# A Minibinder for a Release Factor Methyltransferase

The peptide chain release factor N(5)-glutamine methyltransferase from Actinomycetota posed a problem of mixed chemistry. Aliphatic side chains on its helices and strands lay beside glutamates, asparagines and arginines, so a binder had to cover nonpolar surface without depriving polar groups of their partners. The starting design was a 67-residue minibinder that met this site with two helices and adjoining loops. All structures and binding effects described here were computed, not measured.

Target sequence: MRSAGIDRPVAVDLGTGSGAIGLSIAVEVERAEVWITDASADALVVARSNLTGIGRAATRVQVAEGSWFEALPEDLVGAVDVIVSNPPYVALSDEVEDIVREWEPQSALFAGEDGLDDIRMILEDAPAWLRPGGVLILEMDPGQLETASELARSFGFVGIETHADLAGRDRALIVRRAS

Starting binder sequence: MVFEKFFKKVKSPTVRQAIIEALEEYAKVYGDEYEIEITDDISQEDLSKVFENYFGSLLSIIKEVLN

A model of the two together, with the target as the first chain:
């Protein structure tokens, strides 16, 4: 059935982890269809478990496994209103450090590759998925914001802004797909 | 505040645990930038404050865009 008089915004939470952001959107925006995605099947087991805690809003949440945009069905191309992502910049835990020291002590300890590769890929691919005027929101380390803004401009995004969290720390890049 | 409906559900054991897990994951990425410790027995009031500090601005922007 075509959306006869029903406007359903579409939100995508890329790399959802436990699902908290996507679930919050589903609860707070009653009309929204929400996709939560992660490359980790283990993370999505947790996220699906957490759906039981949001009641009927869970019926508007779709869970998909895959790397970034590979998780999304092609019928979302050009139709997404908001993409949000907090690409992980993995901090080593005690357990991870022990495993890395045993098998790959040098490669896993380098933070020089950092989250920029994920940020670049998301910025490059997102315009194809967003509706004209649709919004991409990326959380990242404050030190990455200037570079990410330049990348966003180079991929044709407009309305490029940075926003601080409630503690006053610059943390989010907000960009729009040109119409 | 901005996410009043979701914070009502924070009292649910399932939703509460999801929020704790998300904040712990977020803290691993952003480390010691925030002052509040997240423990299993954190009060609901403090948990809501931590959640708002990490996600409030983001969720507020998303809500404005989708409305």

Each candidate was made from the incumbent, the best design up to that point, and compared with it. Mutations always refer to the binder.

## Phe6Gln

Relative to the incumbent, Phe6Gln greatly weakened the predicted association with the target. Phe6, in the binder's N-terminal loop, had rested against target Leu23, Ser24, Val27 and Glu28, with a backbone hydrogen bond to Glu28. The glutamine variant could not be placed reliably on the target. A polar amide was probably a poor substitute for a phenyl ring on this partly aliphatic surface.

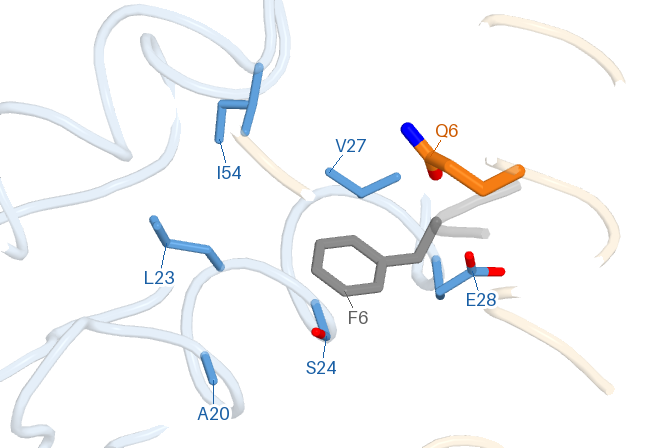
Phe6Gln near target Leu23, Ser24, Val27 and Glu28, with the old side chain in gray, the new one in orange and target residues in blue. Here and below, any dashes link polar atoms that lie close in one sampled model; a bond that most other predictions lack is treated as absent in the text.

## Lys5Ile

Binding was modelled for Lys5Ile, which hurt it severely. In the same loop, Lys5 had formed a salt bridge with target Glu30 while lying against Glu28 and hydrogen-bonding to it through the backbone. With isoleucine, no dependable binding mode emerged. The loss of a positive charge beside these acidic residues was a likely cause.

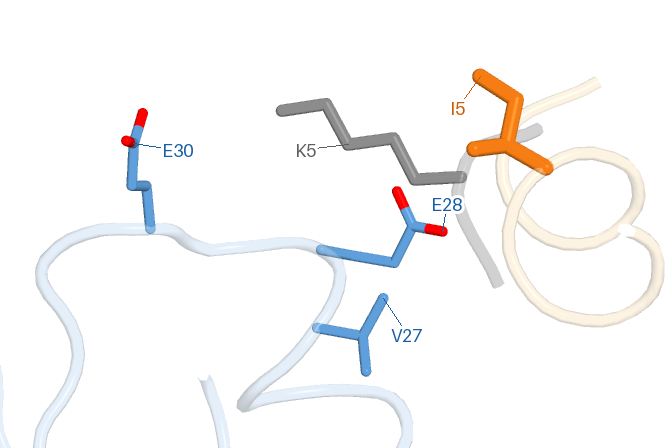
Lys5Ile beside target Val27, Glu28 and Glu30.

## Phe6Tyr/Lys9Arg

Predicted binding by the Phe6Tyr/Lys9Arg variant trailed far behind that of the incumbent. Loop residue Lys9 had touched target Val27 and Ile54, adjoining the patch under binder Phe6. Although both mutations preserved the general character of the side chain, the binder's position became uncertain. The added hydroxyl, the broader guanidinium group or both might have been responsible.

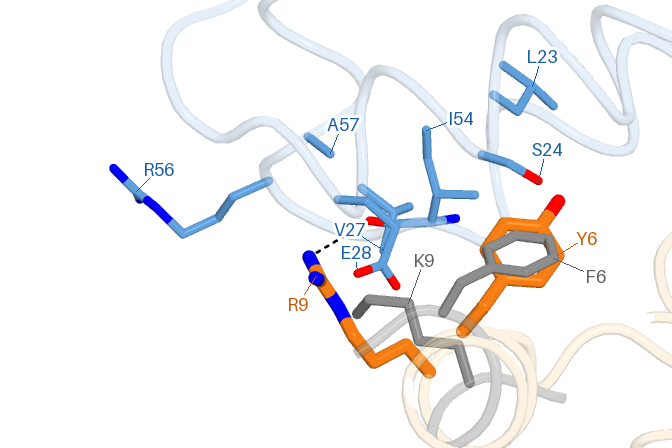
Phe6Tyr/Lys9Arg with target Leu23, Ser24, Val27, Glu28 and Ile54.

## Phe6Asp/Glu33Lys

Under Phe6Asp/Glu33Lys, computed binding to the target was severely impaired. Phe6 had covered the target helix around Val27, and loop residue Glu33 had lain against target Arg169. No trustworthy new contacts could be assigned. Either mutation could have brought like charges together, aspartate near target Glu28 or lysine near Arg169.

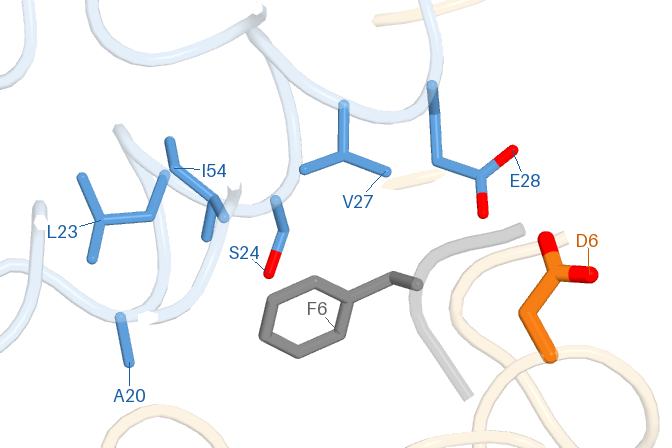
Phe6Asp, superimposed on the earlier design's pose, with target Leu23, Ser24, Val27 and Glu28.

## Leu66Trp

Compared with the incumbent, Leu66Trp weakened the modelled association. Leu66, near the end of the second helix, had nestled among target Pro9, Val29 and Val82. Tryptophan kept these neighbours and also reached target Val10, Ala11, Ala32 and Asp81. The wider contact did not explain the decline, although the rigid indole may have fitted less comfortably than leucine.

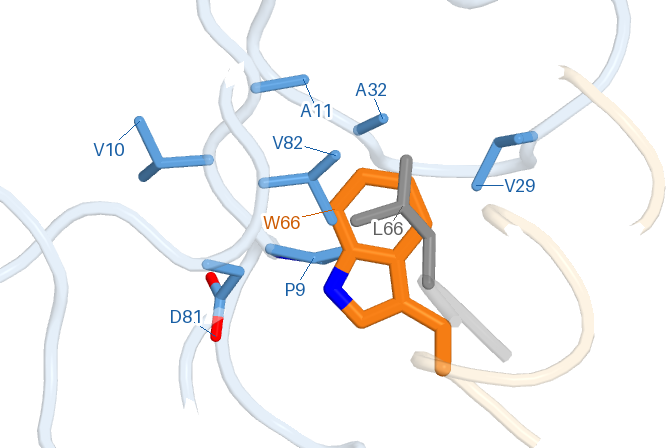
Leu66Trp among target Pro9, Val10, Ala11, Val29, Ala32, Asp81 and Val82.

## Phe3Arg/Leu66Val

Phe3Arg/Leu66Val was evaluated and greatly hurt predicted binding. Loop residue Phe3 had leaned on target Ser24, while Leu66 had occupied the patch around target Val82. The variant had no well-defined placement. Valine's shorter reach and the exchange of an aromatic ring for a charge were both plausible liabilities, but their effects could not be separated.

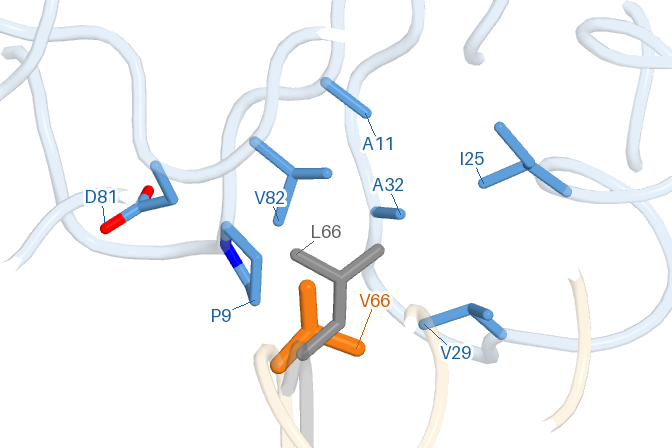
Leu66Val with target Pro9, Val29 and Val82.

## Phe6Leu/Ser57Leu

Modelled binding by the Phe6Leu/Ser57Leu variant fell short of the incumbent's. Ser57, in the second helix, had hydrogen-bonded to the backbone of target Ala164 and touched Asp165. Leucine lacked a hydroxyl for that bond, and at position 6 it offered target Leu23 and Val27 less surface than phenylalanine. Either loss might have mattered, but the variant's geometry was too uncertain to tell.

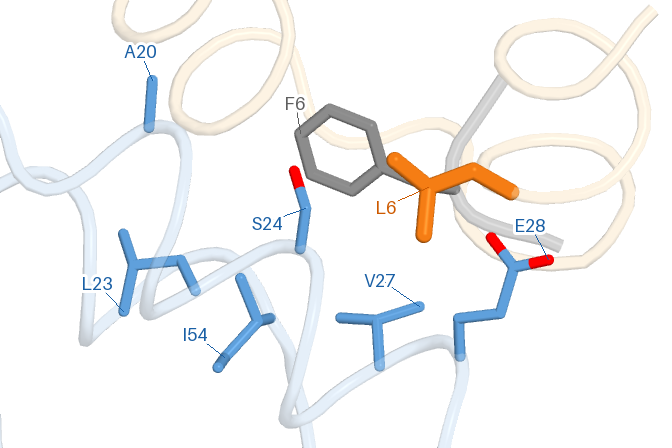
Phe6Leu near target Leu23, Ser24, Val27 and Glu28.

## Phe6Tyr/Glu52Met

Binding under Phe6Tyr/Glu52Met was predicted to be impaired. Tyr6 retained only Val27 among phenylalanine's target partners, and binder residues 4 through 6 lost their backbone hydrogen bonds to target Glu28. In the second helix, Met52 merely grazed target Leu166, against which glutamate had packed. Both candidates containing Tyr6 fared poorly, suggesting that its hydroxyl unsettled the loop, though neither isolated that mutation.

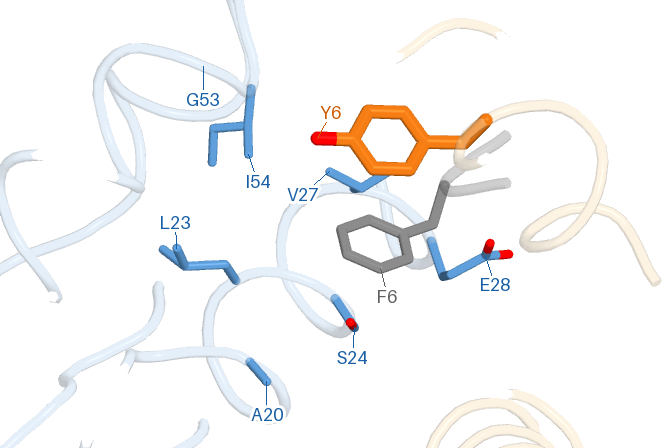
Phe6Tyr alongside target Leu23, Ser24, Val27 and Glu28.

## Lys5Tyr/Ser57Glu

Relative to the incumbent, Lys5Tyr/Ser57Glu sharply weakened the computed association. The complex had no reliable arrangement, leaving only the old contacts as a guide. Tyrosine could not reproduce lysine's salt bridge to target Glu30, and glutamate may have been repelled by target Asp165, which serine had touched.

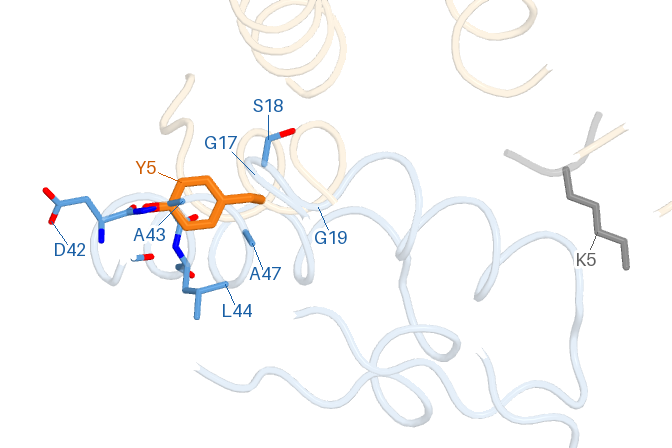
Lys5Tyr, overlaid on the earlier design's pose, with target Gly17, Ser18, Gly19, Ser40, Asp42 and Leu44.

## Ala18Ser/Tyr34Leu

Binding was computed for Ala18Ser/Tyr34Leu, which helped it. In the first helix, Ala18 had simply touched target Asn50, whereas serine formed a hydrogen bond to it. Binder Val15 also gained a backbone hydrogen bond to Asn50, and binder Val10 met target Ile54. Loop residue Tyr34 had hydrogen-bonded to target Asp165 and contacted Ala167, but leucine found no lasting partner, and binder Leu58 lost touch with target Ile21.

Better pairing of the Asn50 amide may have outweighed these losses, although neither mutation was tested alone. Both were carried forward in the new incumbent.

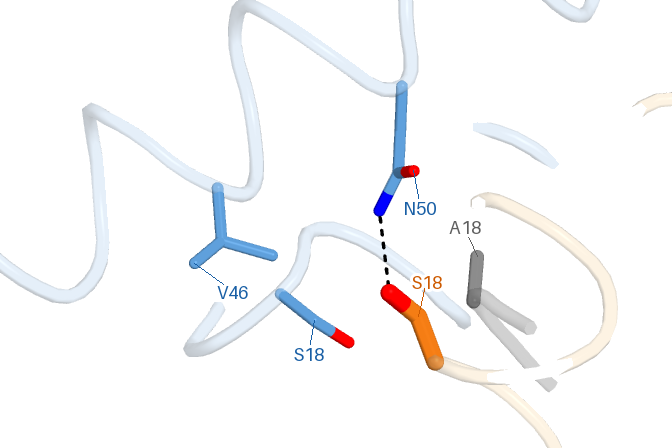
Binder mutation Ala18Ser with the target's Ser18, Val46 and Asn50.

## Lys5Trp/Ile61Thr

Expected binding by the Lys5Trp/Ile61Thr variant lagged far behind that of the new incumbent. Ile61, in the second helix, had packed against target His163 and Ile174, and threonine offered less nonpolar surface. No credible bound arrangement was found. As with isoleucine and tyrosine at position 5, removal of the charge facing target Glu30 accompanied a large decline, though Thr61 might have contributed.

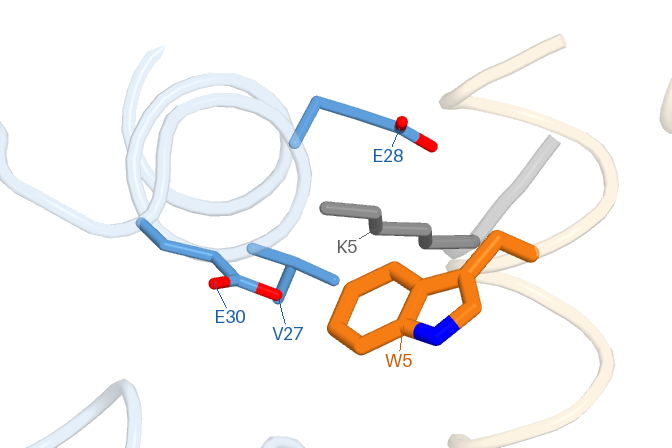
Lys5Trp, placed on the earlier design's pose, beside target Val27, Glu28 and Glu30.

## Val15Leu

Under Val15Leu, predicted binding to the target improved. Like valine, leucine at this first-helix position touched target Asn50 and Gly53 and made a backbone hydrogen bond to Asn50. The differences lay nearby: binder Phe6 regained target Leu23, and binder Lys9 regained Val27 and Ile54, while binder Val10 and Ser12 left target Ile54 and Gly53, respectively. The longer side chain perhaps allowed the loop to sit more favorably. This candidate became the incumbent.

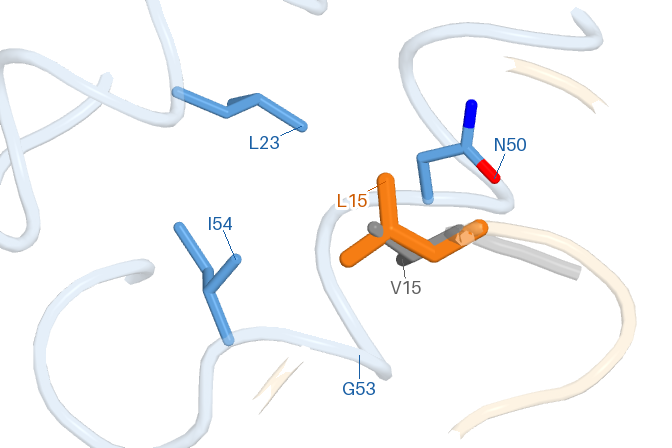
Val15Leu with target Leu23, Asn50, Gly53 and Ile54.

## Lys9Ile

Against the incumbent, Lys9Ile weakened the predicted association. Isoleucine touched target Val27 and Ile54 from the loop just as lysine had, so local contacts offered no explanation. Elsewhere, binder Tyr30 lost its hydrogen bond to target Asn86, possibly reflecting a shift across the interface.

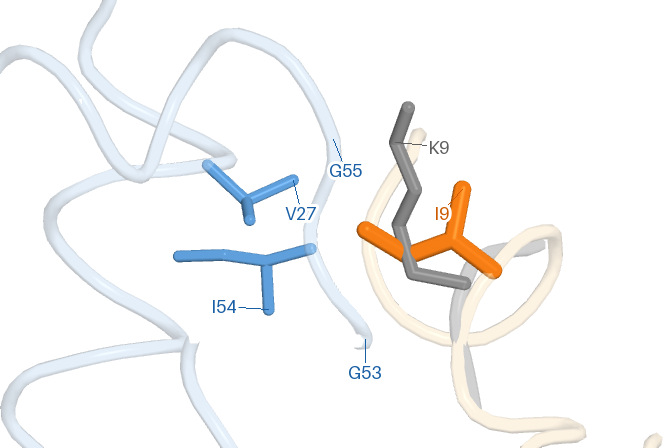
Lys9Ile near target Val27, Gly53, Ile54 and Gly55.

## Ala22Leu/Asn53Glu

Evaluation of Ala22Leu/Asn53Glu indicated that the pair helped modelled binding. In the first helix, Ala22 had scarcely reached target Ala20, whereas leucine packed against Ile21. Binder Phe51 also met Ile21, while binder Ile19 left Ala20. In the second helix, Asn53 had shared a backbone-to-backbone hydrogen bond with target Leu166, which glutamate only brushed in this model. Fuller nonpolar packing was a plausible source of the gain, but the credit could not be divided. Both mutations entered the incumbent.

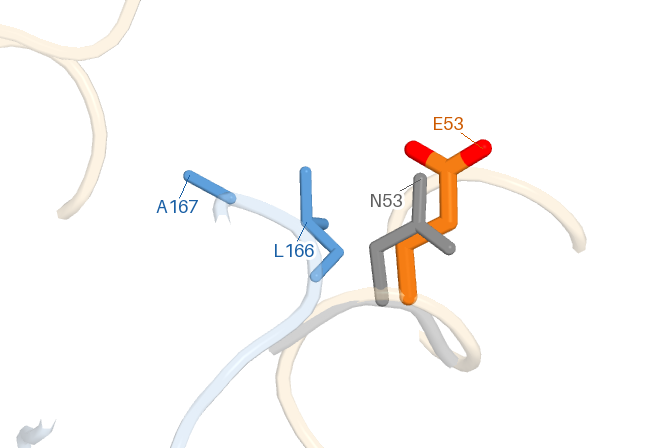
Asn53Glu beside target Leu166 and Ala167.

## Tyr26Lys/Leu58Gln

Computed binding by the Tyr26Lys/Leu58Gln variant surpassed that of the incumbent. In the first helix, Tyr26 had hydrogen-bonded to target Asn86 and Glu139; lysine instead formed a salt bridge with Glu139. In the second, Leu58 had lain against target Ile137 and Glu139; glutamine kept the Ile137 contact and hydrogen-bonded to Asn86. Binder Tyr30 gained a hydrogen bond to Glu139 and contact with target Pro142, while binder Phe51, Ser57 and Lys63 lost interactions with target Ile21, His163 and Glu28, respectively.

Together, the mutations appeared to suit this polar patch, giving the carboxylate a countercharge and the amide another amide. Both were retained.

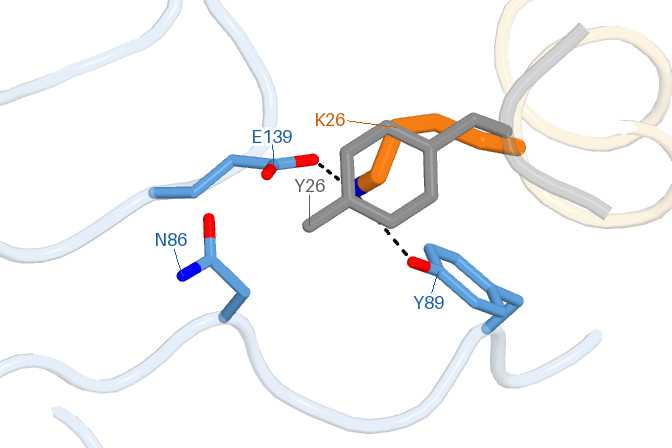
Tyr26Lys with target Asn86, Tyr89 and Glu139.

## The resulting design

The best design overall carried Val15Leu/Ala18Ser/Ala22Leu/Tyr26Lys/Tyr34Leu/Asn53Glu/Leu58Gln. Its predicted binding far exceeded that of the starting design, and its interface was modelled with confidence.

Final binder sequence: MVFEKFFKKVKSPTLRQSIIELLEEKAKVYGDELEIEITDDISQEDLSKVFEEYFGSQLSIIKEVLN

In this complex, binder Glu53 recovered the backbone hydrogen bond with target Leu166 and formed a salt bridge with Arg169. Binder Leu22 was no longer among the interface contacts, a further reason not to credit it alone for the earlier gain.

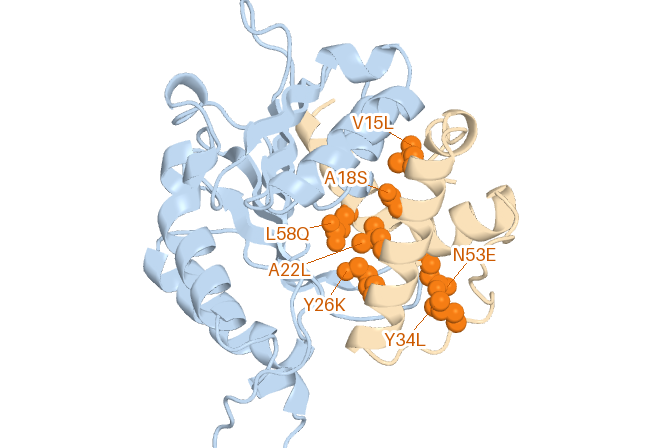
The whole final complex, with the target in pale blue, the binder in pale orange and side chains that differ from the start as orange spheres.

## What the target asked of a binder

The predictions favored an N-terminal loop with a positive charge at position 5 facing target Glu30, phenylalanine at position 6 against target Leu23 and Val27, and a backbone able to hydrogen-bond to target Glu28. Every candidate that replaced Lys5 or Phe6 lost ground, and lysine was preferred to isoleucine at position 9.

Along the helices, they favored leucine at position 15 and polar partners for polar groups: binder Ser18 for target Asn50, Lys26 and Tyr30 for Glu139, Gln58 for Asn86, Glu53 for Arg169, and Ser57 for the Ala164 backbone. Support for these polar pairings came from combined mutations and modelled contacts. Aliphatic residues at binder positions 61, 62, 65 and 66 covered the nonpolar surface around target Val82, Val135 and Ile137.

The predictions argued against uncharged replacements for Lys5, polar replacements for Phe6 and the bulk of tryptophan at position 66. They rewarded a match to the local chemistry more consistently than added contact alone.